Side-chain substitutions in a minibinder against a Cephaloticoccus response regulator

The target was a response regulator transcription factor from Cephaloticoccus sp., possibly a single domain of the protein.

Target sequence: MLSFGSESKSVAAPATLAPTMSWRDFSASAAINAPLLEKLSPAEQAVALQLAQGLSNAEIARVLGKSKFTVKSQVSSILIKLGVASRTKLIVLLR

The starting design was a 90-residue minibinder: SPQRAIHDLIMQVMAPKYIGLLSLARKSKNGRVRRRAKRKMARIPRIMGIVEKFIREKPAEVKELYDLLVRTGDKMLVVKKLIREALAAQ

Co-folded model of the target and the binder:
């Protein structure tokens, strides 16, 4: 995986790499958001926490090893399950 | 990078397990189940700290784990091996 494993090669500027969430940050976020996350499937929880970090669907797909279509579907399901109208409101809701 | 990929992998596996334990610790009506969930939850942050340190400090070993992931596609094999090696390196 030449271009995937090479940090020296950048299709975009170096700042396009998605932030990596440490376990400490993840566990703090999970504790704060626990009531909301409990409404979601395990797969949806993973997507929701990446959304909270501001990742695009393409970025989430890469990080989680899913197709972009699968992520889009899971984002839609999360919005419905949490009763929010938009991705932006979802990001604000997930502290 | 192999470090990023291996970290993403263990997050994918461990994050749902931790959230499940958190739900049990918060909401289970069985006191024994809640206490067991809390005990498991207390151990995970320490283990993950050790794993994250290993990923930062052991690039050759992490590269081998990444190569194993690419060759086998077996996520749980790689995660179990990662945790075992990180704990052994302490």
């Amino acid at each position: 995986m030449l271009s995937f494993g090479s940090e020296s090669k950048s299709v975009a500027a170096p700042a396009t790499l998605a932030p990596t969430m440490s376990w400490r940050d993840f566990s703090a976020s999970a504790a704060i958001n626990a009531p909301l996350l409990e409404k979601l499937s395990p797969a949806e929880q993973a997507v929701a926490l990446q959304l909270a970090q501001g990742l695009s669907n393409a970025e989430i797909a890469r990080v989680l090893g899913k197709s972009k279509f699968t992520v889009k579907s899971q984002v839609s399901s999360i919005l419905i399950k949490l009763g929010v109208a938009s991705r932006t409101k979802l990001i604000v809701l997930l502290r | 990078s192999p470090q990023r990929a291996i970290h993403d992998l263990i997050m994918q596996v461990m994050a749902p397990k931790y959230i499940g334990l958190l739900s049990l610790a918060r909401k289970s009506k069985n006191g024994r189940v809640r206490r067991r969930a809390k005990r498991k939850m207390a151990r995970i942050p320490r283990i993950m700290g050790i794993v994250e340190k290993f990923i930062r400090e052991k690039p050759a070993e992490v590269k081998e784990l990444y190569d194993l992931l690419v060759r086998t596609g077996d996520k749980m094999l790689v995660v179990k091996k990662l945790i075992r090696e990180a704990l052994a390196a302490q």

The target's site was largely helical. It included the aromatic Trp23 and Phe26, the aliphatic Ala30, Leu37 and Leu49, the acidic Glu38, and a stretch from Arg62 to Gly65. The binder's first helix lay across this surface, and its second helix approached Trp23. Every structure and effect described here was computed rather than measured.

1. The K27R substitution left predicted affinity essentially unchanged. Lys27, in the binder's first helix, had only grazed the target's Glu38, whereas arginine rested against it and formed a salt bridge. The added charge pair brought no evident benefit, and the starting sequence remained the working design.

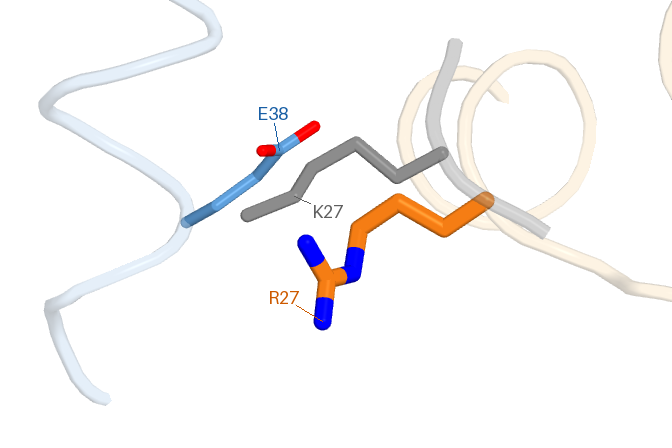
K27R beside target Glu38, with the old side chain gray, the new one orange and target residues blue, as in all close-ups. Each close-up shows one of several predicted models, with close polar atoms joined by dashes; the text counts only contacts that most of the models share.

2. H7Y, in the first helix, was predicted to be harmless but no improvement. Like histidine, tyrosine touched the target's Thr20, and it also reached Phe4 and hydrogen-bonded to the backbone of Met21 and Trp23. However, the pose shifted and the binder's Glu52 lost its packing against Trp23, perhaps offsetting those additions. His7 was retained.

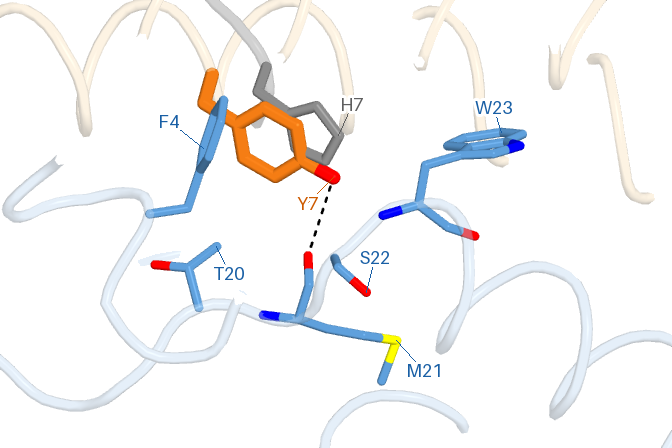
H7Y with target Phe4, Thr20, Met21 and Trp23.

3. Predicted binding was weaker with R26Q. The binder's Arg26, in the first helix, had lain against the target's Ala34 and Pro35 and formed a salt bridge with Glu38. The shorter, neutral glutamine only brushed Ala34 and Glu38. The binder's Lys27 took up a salt bridge to Glu38, apparently without compensating, so arginine stayed.

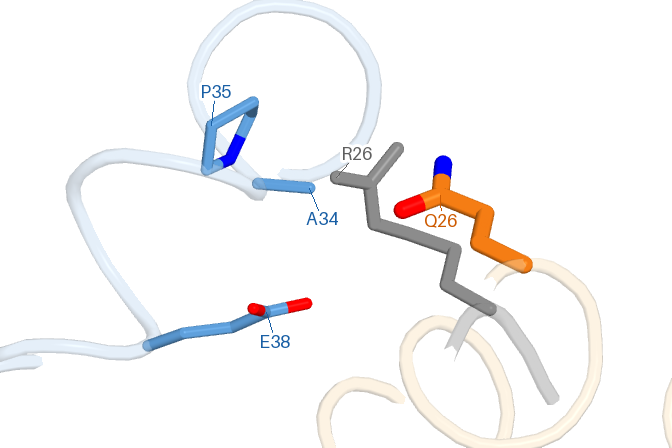
R26Q with target Ala34, Pro35 and Glu38.

4. Q12L made no appreciable difference to predicted affinity. Gln12, in the first helix, had hydrogen-bonded to the backbone of the target's Val63 and touched Leu64, while leucine made no lasting contact. Glutamine's interactions therefore seemed to contribute little, though the working design kept it.

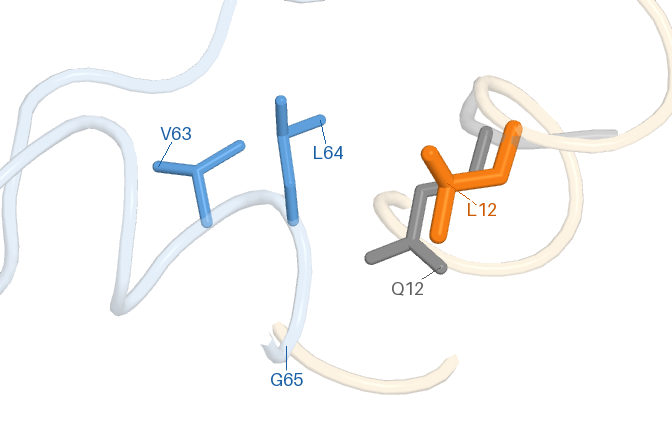
Q12L near target Val63, Leu64 and Gly65.

5. E52K caused a large predicted loss and was discarded. Glu52, in the binder's second helix, had leaned on the target's Trp23 and hydrogen-bonded to its backbone. The variant could not be placed reliably, so its contacts were unknown. A carboxylate can accept a hydrogen bond from a backbone NH, which lysine cannot, and this may explain the result.

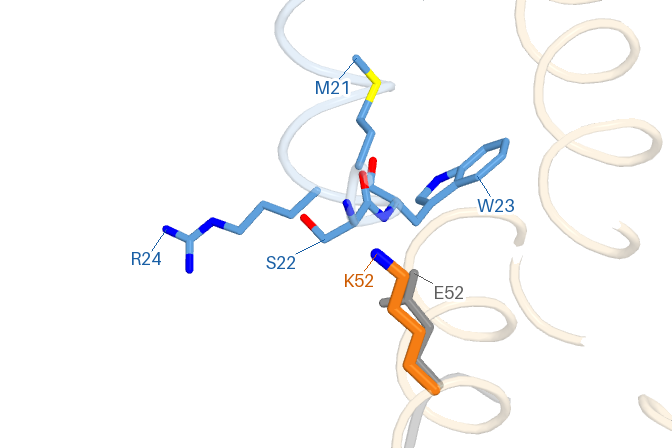
E52K, laid onto the earlier design's pose, with target Met21 to Arg24.

6. Predicted affinity was much lower with I19A, and Ile19 was kept. From the first helix, isoleucine had nestled among the target's Phe26, Leu37, Gln45 and Leu49. No dependable pose emerged for the variant, but alanine's methyl group would probably leave this mostly nonpolar pocket underfilled.

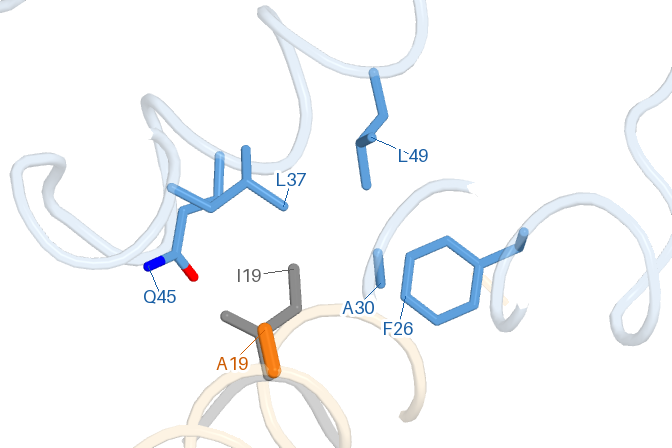
I19A, laid onto the earlier design's pose, with target Phe26, Leu37, Gln45 and Leu49.

7. I19N was computed to be strongly unfavorable, again with an uncertain binding geometry, and was set aside. Asparagine is closer to isoleucine in size, but burying its amide beside the target's Phe26 and leucines would likely cost hydrogen bonds to water. The pocket seemed to need nonpolar character as well as volume.

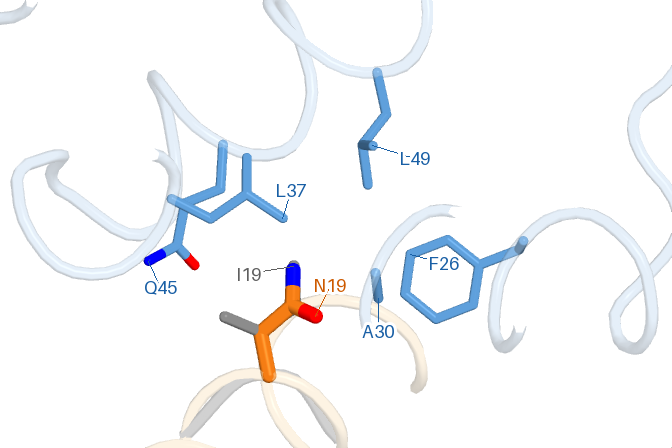
I19N, laid onto the earlier design's pose, with target Phe26, Leu37, Gln45 and Leu49.

8. I19Y was predicted to be harmful, though less so than alanine or asparagine. Its placement was also doubtful. The broad, rigid ring may have fitted poorly where isoleucine had sat, and the working design was unchanged.

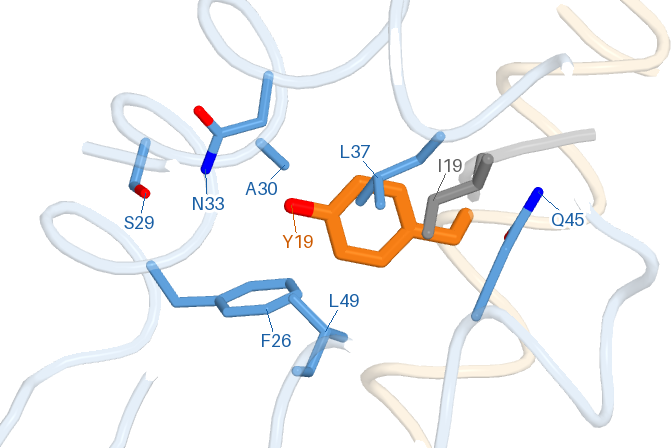
I19Y with target Phe26, Ala30, Leu37, Gln45 and Leu49.

9. With S1N, predicted binding stayed about the same. Ser1, in the binder's terminal loop, had been in marginal contact with the target's Glu7, and asparagine settled against Leu17 instead. This peripheral exchange seemed to matter little and was not adopted.

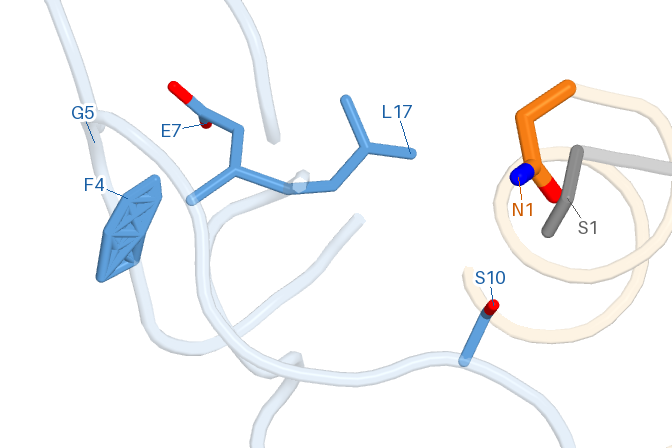
S1N with target Glu7 and Leu17.

10. P45N produced a predicted gain. Pro45, in the binder's second helix, had scarcely reached the target's Trp23, whereas asparagine hydrogen-bonded to it. The amide plausibly supplied a polar partner for a residue already surrounded by nonpolar binder side chains, and removing proline may also have relaxed the helix. This variant became the working design.

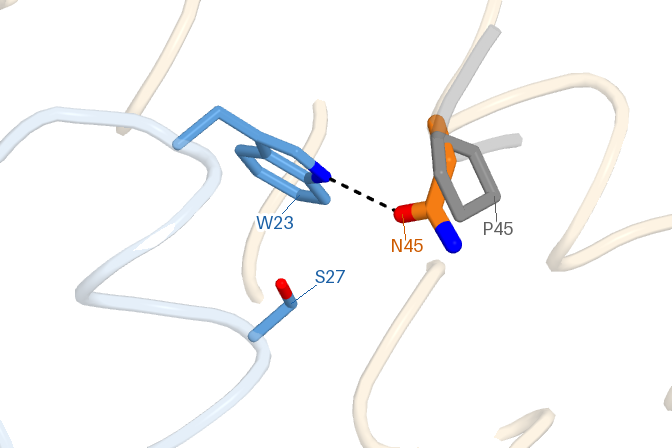
P45N with target Trp23 and Ser27.

11. Q12R and A15M, made together in the first helix, gave higher predicted affinity. Arg12 kept glutamine's hydrogen bond to the target's Val63 backbone and its contact with Leu64, and added a hydrogen bond to the Arg62 backbone. Met15, like alanine, lay against the target's Phe26. As the pose shifted, the binder's Ile19 reached Ala46, while its His7 left Thr20 and its Met11 left Phe26. Neither substitution could be credited alone, and both were carried forward.

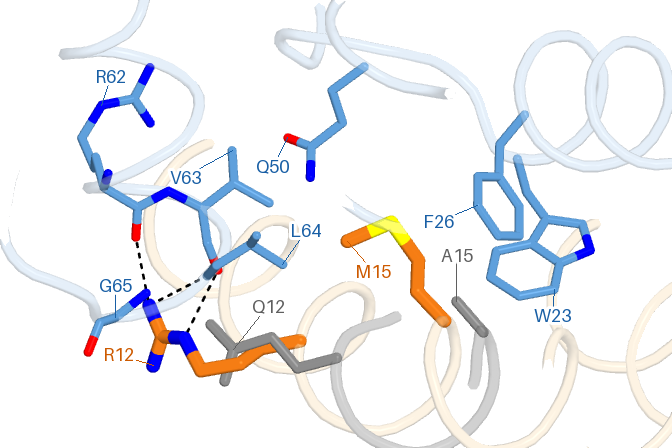
Q12R and A15M with target Phe26, Arg62, Val63 and Leu64.

12. The pair S1P and D8E was computed to be unfavorable. Proline sat against the target's Thr16, which the terminal serine had only skimmed. In the first helix, Glu8 preserved aspartate's salt bridge to the target's Arg62 and its contact with Val63, and also leaned on Arg62. These contacts did not explain the result, and both substitutions were dropped.

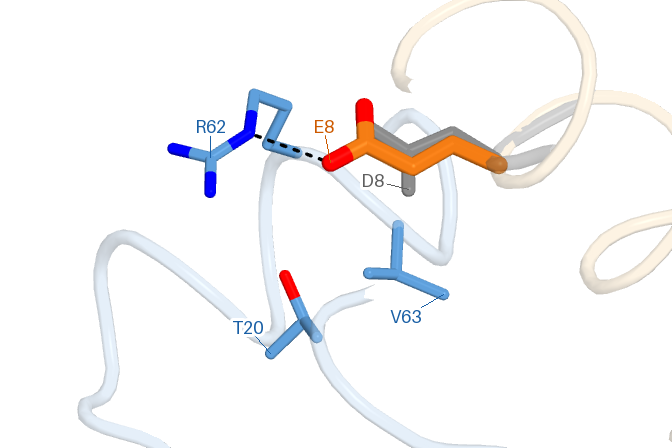
D8E with target Thr20, Arg62 and Val63.

13. R26Y made predicted binding much weaker. Tyrosine maintained arginine's contact with the target's Ala34 but could not form the salt bridge to Glu38. The binder's Met15 gained contact with Trp23, evidently too little to compensate. As with glutamine, the missing charge was a likely cause, and Arg26 remained.

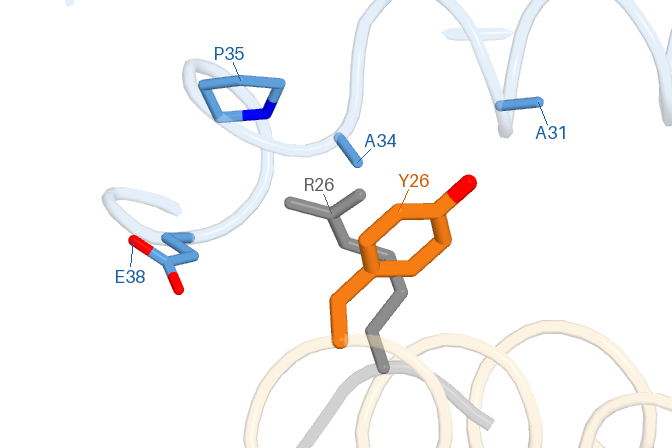
R26Y with target Ala34, Pro35 and Glu38.

14. A large predicted loss followed M48R, which was rejected. Met48, in the binder's second helix, had rested against the target's Trp23, and the variant had no trustworthy pose. Although arginine can stack on tryptophan, its charge was probably ill suited to this nonpolar contact.

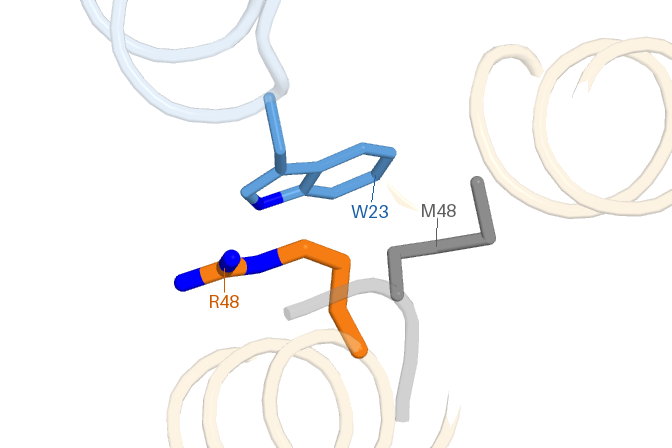
M48R with target Trp23.

15. R26F was predicted to be very harmful and was not kept. Phenylalanine, like tyrosine, touched the target's Ala34 but gave up the salt bridge to Glu38. With or without a hydroxyl, an aromatic ring appeared to be a poor replacement for the positive charge.

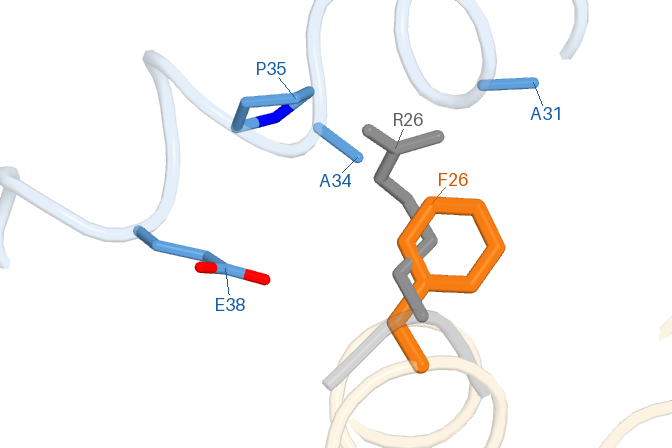
R26F with target Ala34, Pro35 and Glu38.

16. Predicted affinity was lower with R12Y, so Arg12 stayed. Tyrosine lay along the target's Leu64 and Gly65 but lacked arginine's hydrogen bonds to the Arg62 and Val63 backbone. Those bonds may have mattered in this pose, although glutamine's bond had been dispensable in the starting design.

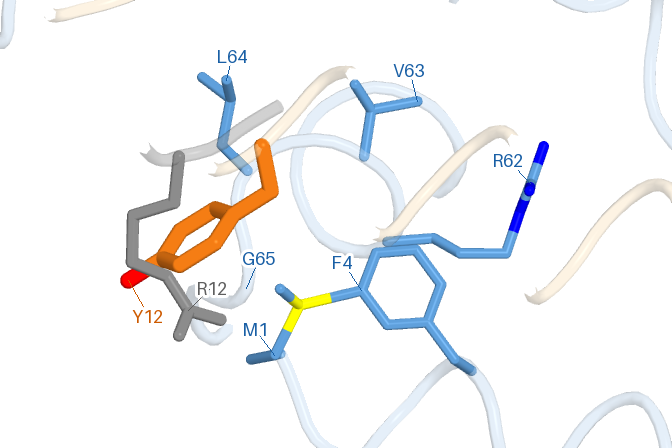
R12Y with target Arg62, Val63, Leu64 and Gly65.

17. I19L was predicted to be helpful and entered the working design. In the current pose, isoleucine had contacted the target's Phe26, Gln45 and Ala46. Leucine kept these contacts and also reached Leu49. Branching one carbon farther from the backbone probably let the same nonpolar volume fit the pocket more closely.

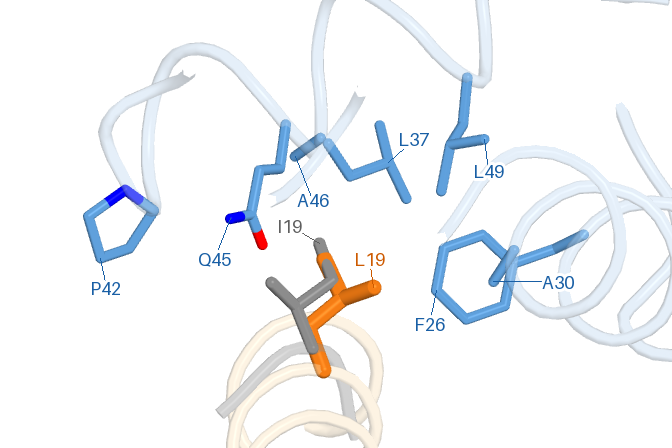
I19L with target Phe26, Gln45, Ala46 and Leu49.

18. E52I lowered predicted affinity sharply, and Glu52 was retained. Glutamate had lain against the target's Ser22 and Trp23 and hydrogen-bonded to the Trp23 backbone. Isoleucine made only glancing contact with Trp23, and the binder's His7 lost touch with Pro19. Like lysine, isoleucine has no side-chain acceptor, which pointed to the importance of that hydrogen bond.

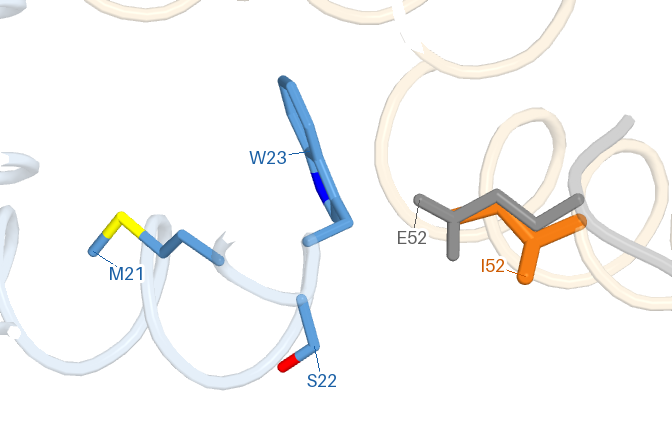
E52I with target Met21, Ser22 and Trp23.

19. Predicted binding was far weaker with L19Y. Tyrosine kept leucine's contacts with the target's Phe26 and Leu49 but exchanged Gln45 and Ala46 for Ala30 and Leu37. The pose shifted, bringing the binder's Met15, Tyr18 and Leu22 against Gln53, Ala30 and Ala34, respectively. Its Arg4 moved away from the like-charged Arg62, but its Asp8 lost the salt bridge to that residue and its His7 left Pro19. The bulky ring probably displaced the helix, and Leu19 was kept.

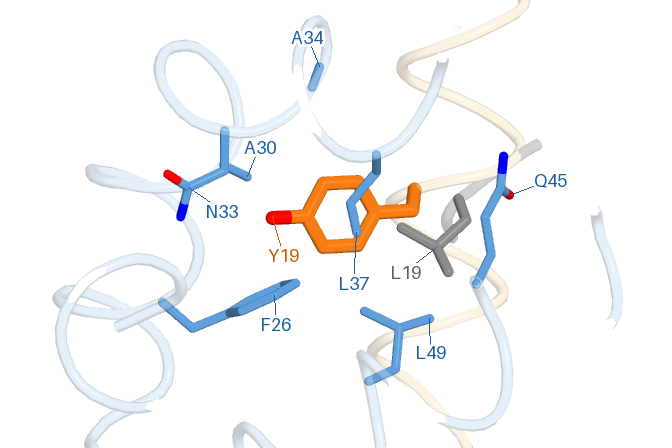
L19Y with target Phe26, Ala30, Leu37, Gln45 and Leu49.

The best design overall was variant 17, carrying Q12R, A15M, I19L and P45N. Its predicted binding was much stronger than that of the starting design, and its interface was modelled with confidence.

Final sequence: SPQRAIHDLIMRVMMPKYLGLLSLARKSKNGRVRRRAKRKMARINRIMGIVEKFIREKPAEVKELYDLLVRTGDKMLVVKKLIREALAAQ

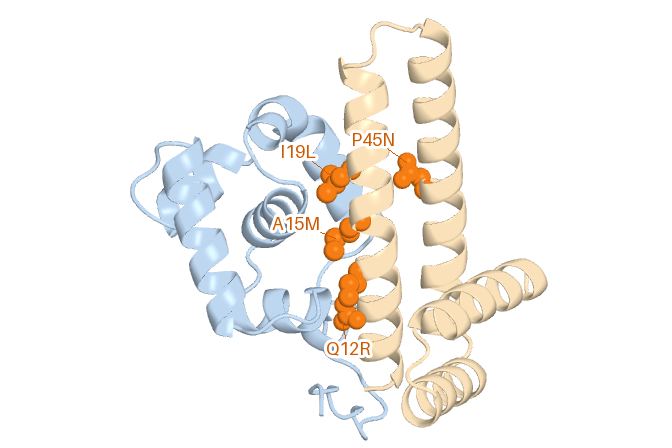
The final complex, with the target pale blue, the binder pale orange and side chains that differ from the start as orange spheres.

Taken together, the predictions favored a nonpolar center with well-placed polar groups around it. Binder position 19 needed a medium-sized aliphatic side chain, best of all leucine, for the pocket at the target's Phe26, Gln45, Ala46 and Leu49. The target's Trp23 was enclosed by the binder's Met11, Met14, Tyr18, Ile44 and Met48, of which only Met48 was varied, and was hydrogen-bonded by Asn45 and Glu52. Toward the edges, the predictions favored the binder's Arg26 opposite Glu38, and Arg12 beside the Arg62 and Val63 backbone together with Met15 against Phe26.

The changes to avoid were small, polar or aromatic side chains at binder position 19, neutral replacements for Arg26, arginine at 48, tyrosine in place of Arg12, and loss of the carboxylate at 52. Additional contacts at positions 1, 7 and 27 did not in themselves improve predicted binding.